Designing a nanobody against a bacterial AMP-binding enzyme domain

A tryptophan offers its broad indole ring from one strand of this target, a bacterial AMP-binding enzyme C-terminal domain-containing protein. Neighbouring strands add a methionine and leucines, with charged side chains around them. All structures and changes in binding described here come from computation, and none has been measured.

Target sequence: MQLQVVEHQEPEISRTRDYLQTIHGVLNADVWTSGDKILARVEVNDWSILSDTDLRMACKKKLGAKLTPSLIMIERIIGERQRSAA

Starting nanobody: EVQLQESGGGLVQAGGSLRLSCAASGSTLSDKFVGWYRQAPGKQREVVAVISSRGNTAYVDSVKGRFTISRDNAKNTVYLQMNSLKPEDTAVYYCNVEHPYRNPGGEWGKGTLVTVSS

Predicted complex (target, then binder):
Amino acid sequence: MQLQVVEHQEPEISRTRDYLQTIHGVLNADVWTSGDKILARVEVNDWSILSDTDLRMACKKKLGAKLTPSLIMIERIIGERQRSAA
Amino acid sequence: EVQLQESGGGLVQAGGSLRLSCAASGSTLSDKFVGWYRQAPGKQREVVAVISSRGNTAYVDSVKGRFTISRDNAKNTVYLQMNSLKPEDTAVYYCNVEHPYRNPGGEWGKGTLVTVSS
């Protein structure tokens, strides 16, 4: 029972978000477009030494230049990175 | 509703410096992501730099090392310090609130024109 797939998102950049979230030390990634550029906000553990250059190089290697964010803002999260959402 | 006004643009020779200001009224910027953007004639508006509510910053490669975004919460103002300006930096510069899950949130203002002569 396979229903038709309804495409309602920006599927190309979801690959970028998903990949960023696989990287050790990354707690969450938000990815969006601004004009023709891809932007990202990445939350990392406070002990992480990841830089935007590290993440952009990883994206370029894995996904290619087209799906690599032009700018990645890194925010370091102290200890309590999550609260349960009901 | 945050109202943003850009200022500080002007004509400067290559290698020169300018500081742009993004002053807010109607709401505070201290809890918001703020971005600087620019649009050259005949081109799309592009992000230049962003600053988070926590003070973290990020830049596009073409301006890294030359531009610095900062905020002064007491003045409810975000700045863009532009050093080592090049003719290719010529554009109208805008600020706006940045939202990670949607396009920038506010109306675009008139911007402030930066012209860099060779």

Numbering runs sequentially along each chain, without an antibody scheme, and every replacement is in the binder. Initially, the binder's Phe33 in CDR1 and Val50, Ser52 and Ala58 in CDR2 gather around target Met73, while CDR3 reaches target Trp32. In the framework, Val47 rests on target Leu39, and Asp61 and Lys64 form salt bridges with target Arg56 and Asp52, respectively. Each variant is made from, and compared with, the best design so far.

The first variant, Ala58Gly with Tyr101Arg, is a poorer predicted binder. Ala58 lies against target Leu71 and Met73, whereas Tyr101 in CDR3 has no steady partner. The variant finds no reliable placement on the target, so its contacts cannot say which replacement is responsible.

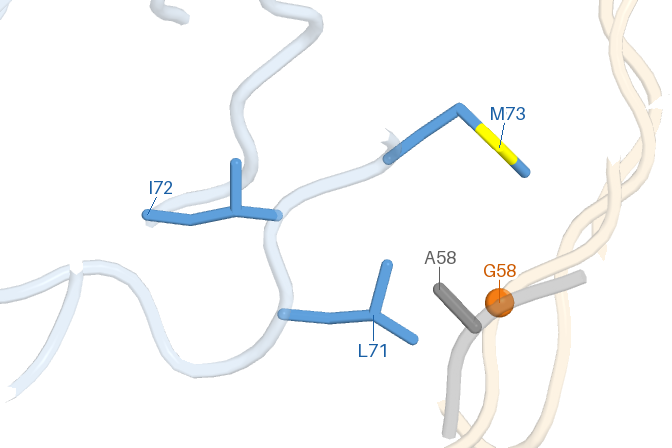
Ala58Gly beside target Leu71, Ile72 and Met73, with the old side chain gray, the new one orange and target residues blue. Dashes in these pictures mark polar contacts in a single prediction; a bond that most other predictions lack is treated as absent in the text.

Ser52Gly with Arg102Leu is predicted to be deleterious. Ser52 touches target Met73 and hydrogen bonds to Glu75, while Arg102 in CDR3 only grazes target Trp32. Glycine has no hydroxyl to make that bond, which may contribute, though the variant's pose is too uncertain to tell.

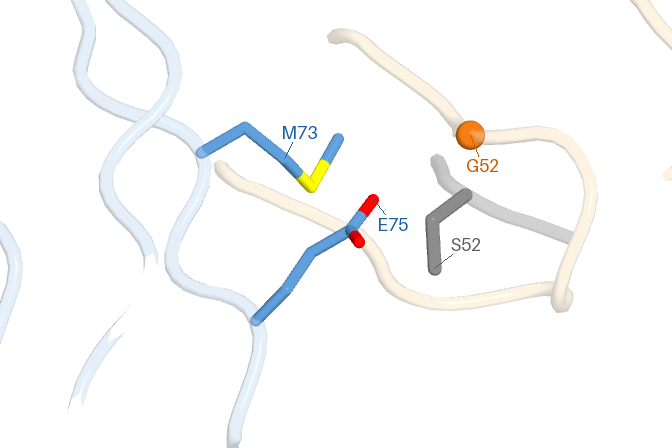
Ser52Gly near target Met73 and Glu75.

For Phe33Lys with Asn103Thr, the predicted effect is negative. The Phe33 ring lies on target Arg41 and Met73, and Asn103 in CDR3 brushes target Thr33. No dependable pose emerges, perhaps because lysine brings a positive charge close to the arginine.

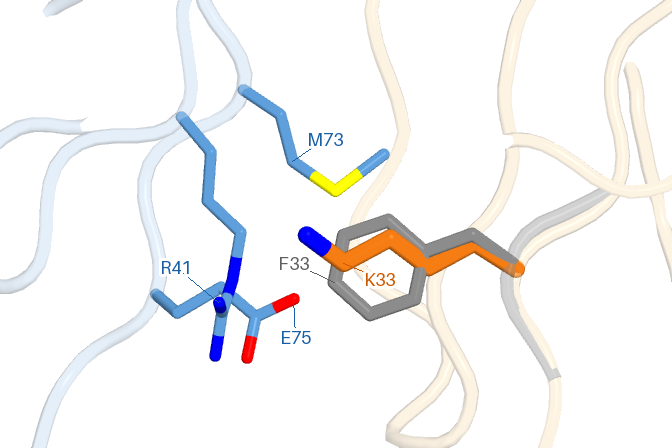
Phe33Lys laid onto the earlier design's pose, with target Arg41, Met73 and Glu75.

Arg54Lys with His99Asn is predicted to be neutral. Arg54 in CDR2 forms a salt bridge with target Glu75 but also sits near the like charge of Arg41. Lysine gives up both interactions, which may offset each other, and Asn99 loses the histidine's faint contact with target Trp32.

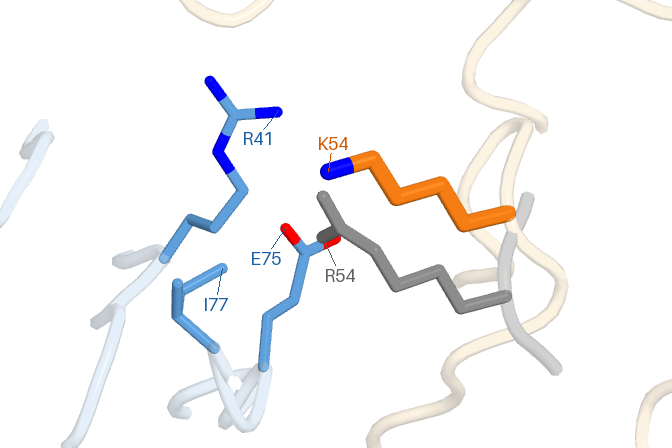
Arg54Lys among target Arg41, Glu75 and Ile77.

Ser52His with Asn56Arg is expected to hurt. Both put larger side chains into CDR2, where Ser52 bonds to target Glu75 and Asn56 skims Met73, Ile74 and Glu75. Crowding is plausible, but the variant's placement is unresolved.

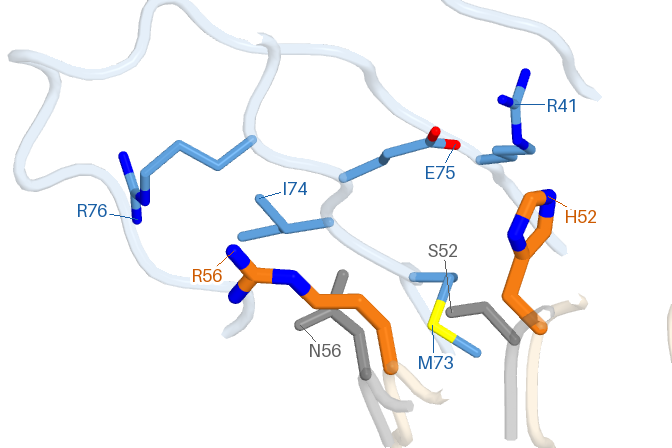
Asn56Arg and Ser52His near target Arg41, Met73, Ile74 and Glu75.

Combining Pro100Ala and Arg102Met gives a poorer predicted binder. Pro100 rests on target Asp30 and Trp32, which Arg102 hardly reaches. Alanine offers less surface and less backbone restraint than proline, possibly explaining why no convincing pose is found.

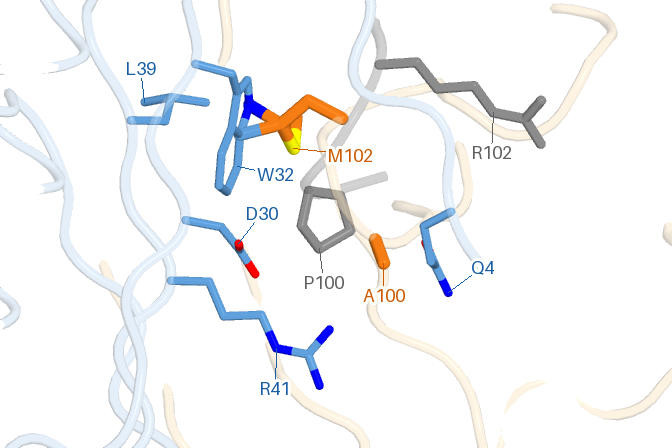
Pro100Ala and Arg102Met near target Asp30, Trp32, Leu39 and Arg41.

Together, Phe33Leu, Ser52Thr, Arg54Ser and Tyr59Trp are predicted to be deleterious. The first three alter contacts with the target's Arg41, Met73 and Glu75 patch, while Tyr59 lightly touches target Asp52 and Leu71. Without a trustworthy pose, their effects cannot be separated.

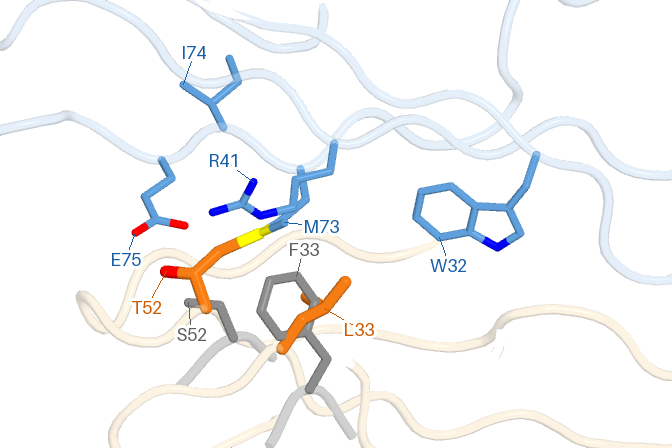
Phe33Leu and Ser52Thr beside target Trp32, Arg41, Met73 and Glu75.

The predicted effect of Phe33Lys with Pro100Ala is negative. This removes the ring on target Arg41 and Met73 along with the ring on target Asp30 and Trp32, and the binder again has no clear position. Both replacements have now fared poorly with different partners, which is suggestive but isolates neither.

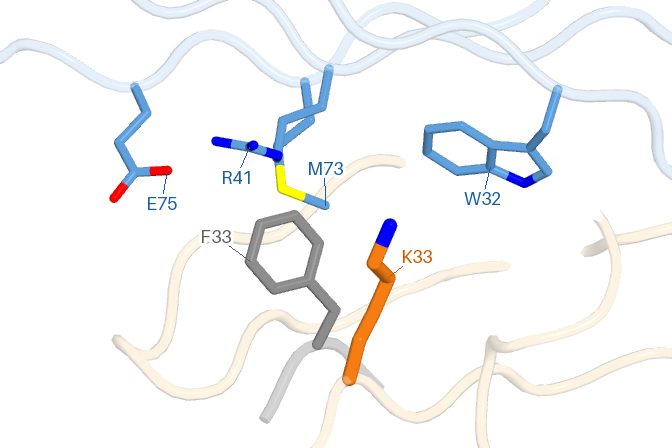
Phe33Lys near target Trp32, Arg41, Met73 and Glu75.

Ser52Ala with Tyr59Ala is expected to hurt. Alanine cannot make the serine's hydrogen bond to target Glu75, and the tyrosine ring beside target Asp52 and Leu71 also goes. The pose is uncertain, and the starting nanobody remains the best design so far.

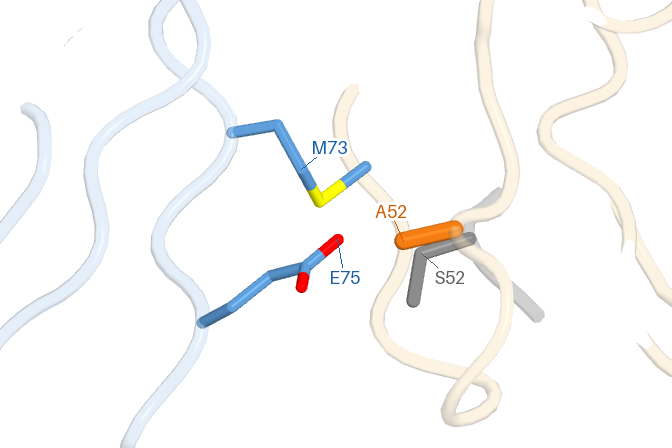
Ser52Ala next to target Met73 and Glu75.

Val50Leu with Ala58Gly is predicted to be beneficial. Leu50 keeps valine's contacts with target Leu71 and Met73 and extends to Trp32, while Gly58 only skims the surface that alanine packed against. The longer side chain may fill the hydrophobic patch better, with glycine making room. Although the bond from Ser52 to target Glu75 is lost, both replacements are carried forward.

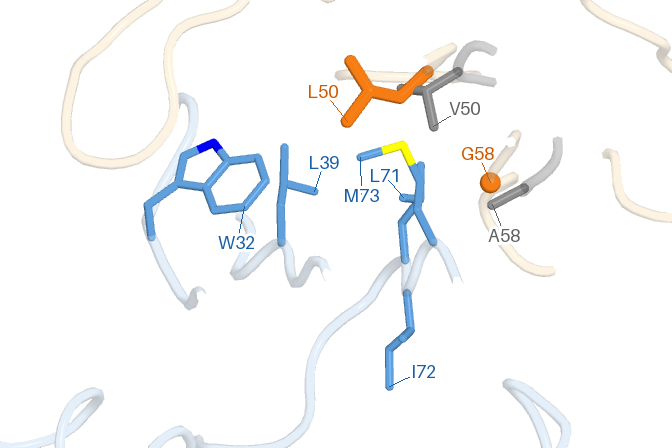
Val50Leu and Ala58Gly against target Trp32, Leu39, Leu71 and Met73.

Asn56Ser alone yields a better predicted binder. Asparagine merely leans on target Glu75, whereas serine also hydrogen bonds to it, and the binder's Ser52 recovers its own bond to that glutamate. A short hydroxyl side chain seems well matched to the carboxylate, and Ser56 is kept.

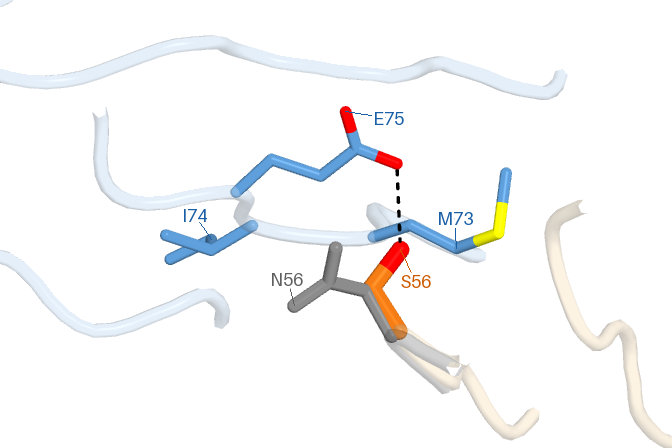
Asn56Ser beside target Met73, Ile74 and Glu75.

With Thr57Leu and Glu98Phe, the predicted effect is negative. Position 57 in CDR2 stays marginal to the interface. In CDR3, Glu98 hydrogen bonds to target Trp32 and Ser34, while phenylalanine retains only the packing on Trp32. The binder's Leu50 also loses that tryptophan, hinting that the bulky ring disturbs the fit.

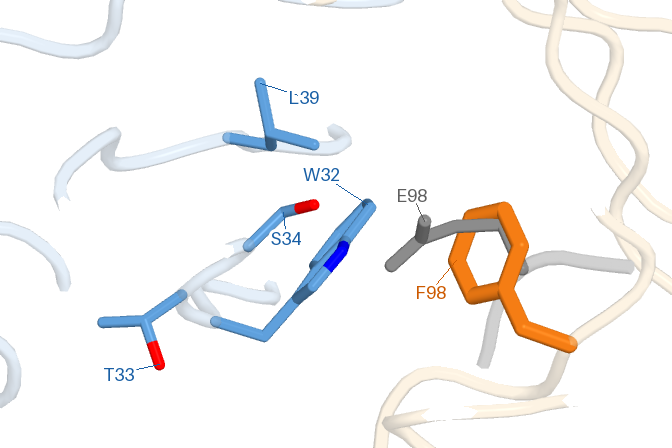
Glu98Phe near target Trp32, Thr33, Ser34 and Leu39.

Phe33Met with Gly105Pro is expected to help. Methionine covers the same target residues as phenylalanine now does, Trp32, Arg41 and Met73, and position 105 in CDR3 has no steady contact either way. Elsewhere, the binder's Val60 gains target Leu71, and Tyr101 packs on target Val31 and bonds to its backbone, although Leu50 leaves target Trp32 and Ser56 loses its hydrogen bond. A flexible methionine or a stiffer loop might allow this resettling. Both replacements stay.

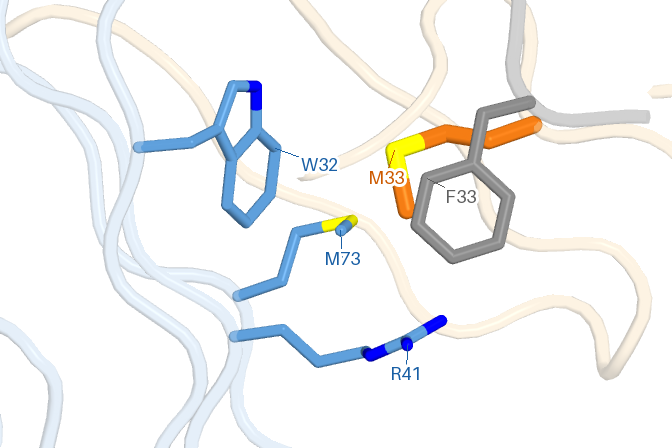
Phe33Met against target Trp32, Arg41 and Met73.

The variant carrying Ser52Gln, Glu98Tyr, Tyr101Phe and Asn103Asp is a far poorer predicted binder. The pose shifts, with Gln52 bonding to target Arg41 instead of Glu75, and Tyr98 to target Asp30 instead of Trp32 and Ser34. Phe101 loses the tyrosine's hold on target Asp30, Val31 and Trp32, and Asp103 has no steady partner. New framework contacts around target Trp32, Ser34 and Gly35 apparently cannot compensate for these changes and for further losses at Glu75 and Leu71.

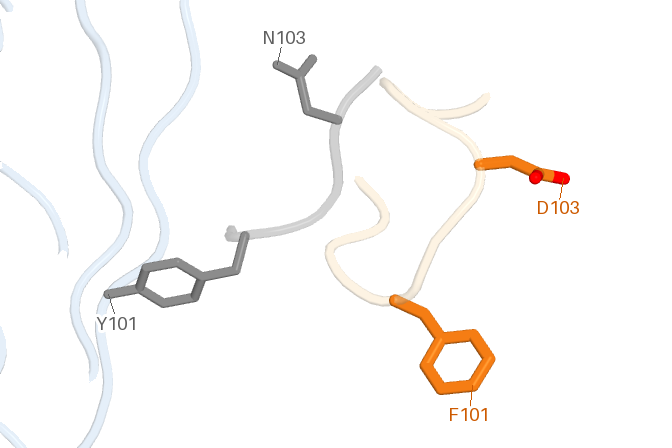
Tyr101Phe and Asn103Asp, with the old binder laid onto the new pose and no target residue near enough to draw.

Asp31Thr, Glu98Val, Tyr101Arg and Pro104Ile are jointly predicted to be beneficial. Binder positions 31 and 104 make no steady contact before or after. Val98 packs on target Trp32 without the glutamate's hydrogen bonds, suggesting that bulk was the greater difficulty for the aromatics tried there. Arg101 trades the tyrosine's contacts for a salt bridge with target Asp30, despite nearby Arg41. The binder's Val47 and Leu50 regain target Leu39 and Trp32, respectively, and Asn103 bonds to target Thr33. All four are retained. Tyr101Arg, like Ala58Gly, belonged to the first variant, so its company evidently matters.

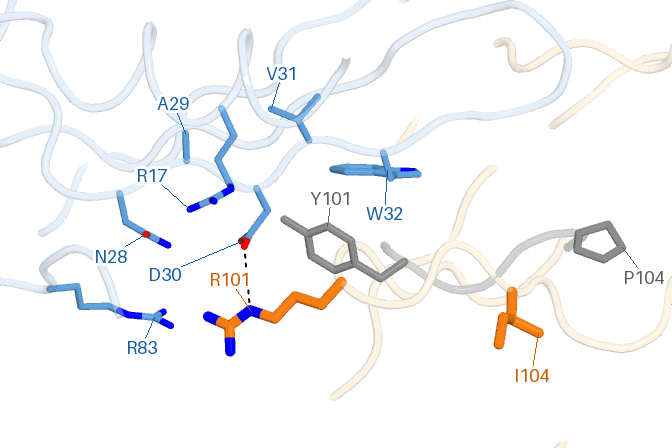
Tyr101Arg and Pro104Ile near target Asn28, Asp30, Val31 and Trp32.

Tyr59His with Arg101Gln leaves predicted binding about the same. Position 59 still only brushes target Leu71. Gln101 replaces the salt bridge to target Asp30 with a hydrogen bond and avoids the like charge of Arg41, possibly an even trade. Neither is adopted.

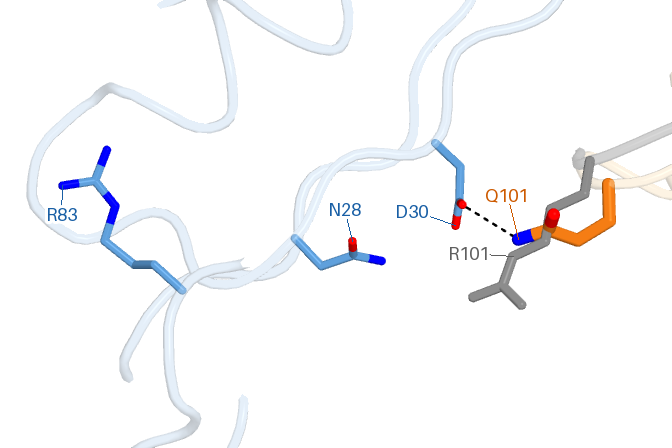
Arg101Gln near target Asn28, Asp30 and Arg83.

Arg54Lys on its own is predicted to be neutral. Both long, basic side chains lie against target Glu75, and although the binder's Ser56 regains its hydrogen bond there, no advantage follows. Arg54 remains.

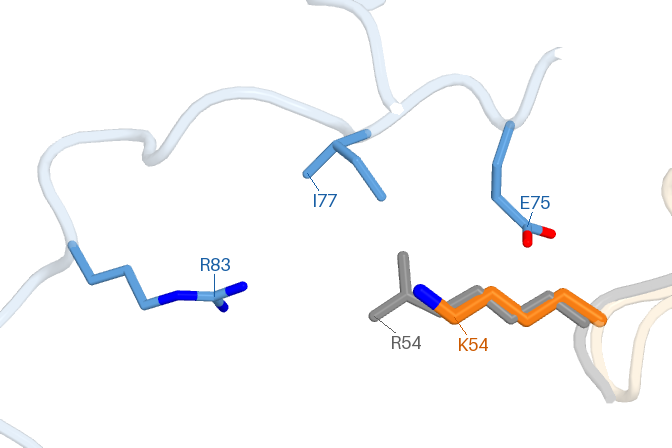
Arg54Lys beside target Glu75, Ile77 and Arg83.

Met33Phe with Arg101Gly has no appreciable predicted effect. Phe33 keeps target Arg41 and Met73 but exchanges Trp32 for Glu75, and Gly101 gives up both the salt bridge and the nearby like charge. The binder's Pro100 gains target Arg41, while Ser56 loses target Met73 and Asn103 its bond to target Thr33. Neither Met33 nor Arg101 therefore looks indispensable, but the best design so far is unchanged.

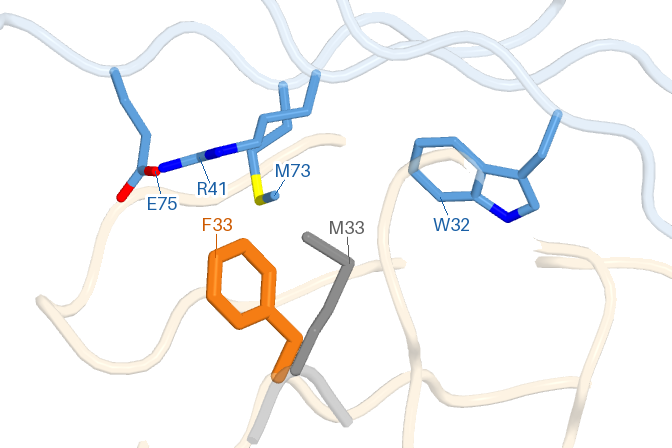
Met33Phe among target Trp32, Arg41, Met73 and Glu75.

The overall best design carries Asp31Thr, Phe33Met, Val50Leu, Asn56Ser, Ala58Gly, Glu98Val, Tyr101Arg, Pro104Ile and Gly105Pro. It is a far better predicted binder than the start, with a confidently modelled interface.

Final nanobody: EVQLQESGGGLVQAGGSLRLSCAASGSTLSTKMVGWYRQAPGKQREVVALISSRGSTGYVDSVKGRFTISRDNAKNTVYLQMNSLKPEDTAVYYCNVVHPRRNIPGEWGKGTLVTVSS

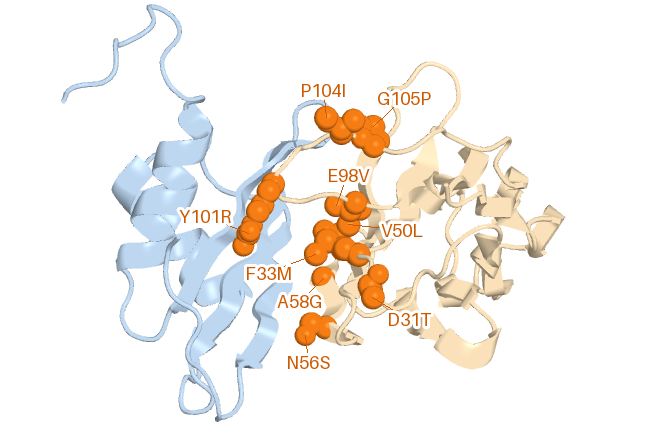
The final complex, with the target pale blue, the binder pale orange and side chains that differ from the start as orange spheres.

The predictions favor nonpolar cover over the target's Trp32, Met73 and Leu71. On the binder, that means methionine or phenylalanine at 33, leucine at 50 paired with glycine at 58, and compact valine and proline at 98 and 100, supported by framework Val47 and Val60. Around this core they favor serines at 52 and 56 beside target Glu75, with only Ser56 shown to help on its own. The best design also keeps Asn103 bonded to target Thr33, and the untested salt bridges from Asp61 and Lys64 to the target helix. Position 54 accepts arginine or lysine, and 101 appears tolerant, although arginine there pairs with target Asp30. The changes to avoid, each seen only in combination, are lysine at 33, aromatic rings at 98, alanine at 100 and replacing the binder's Ser52.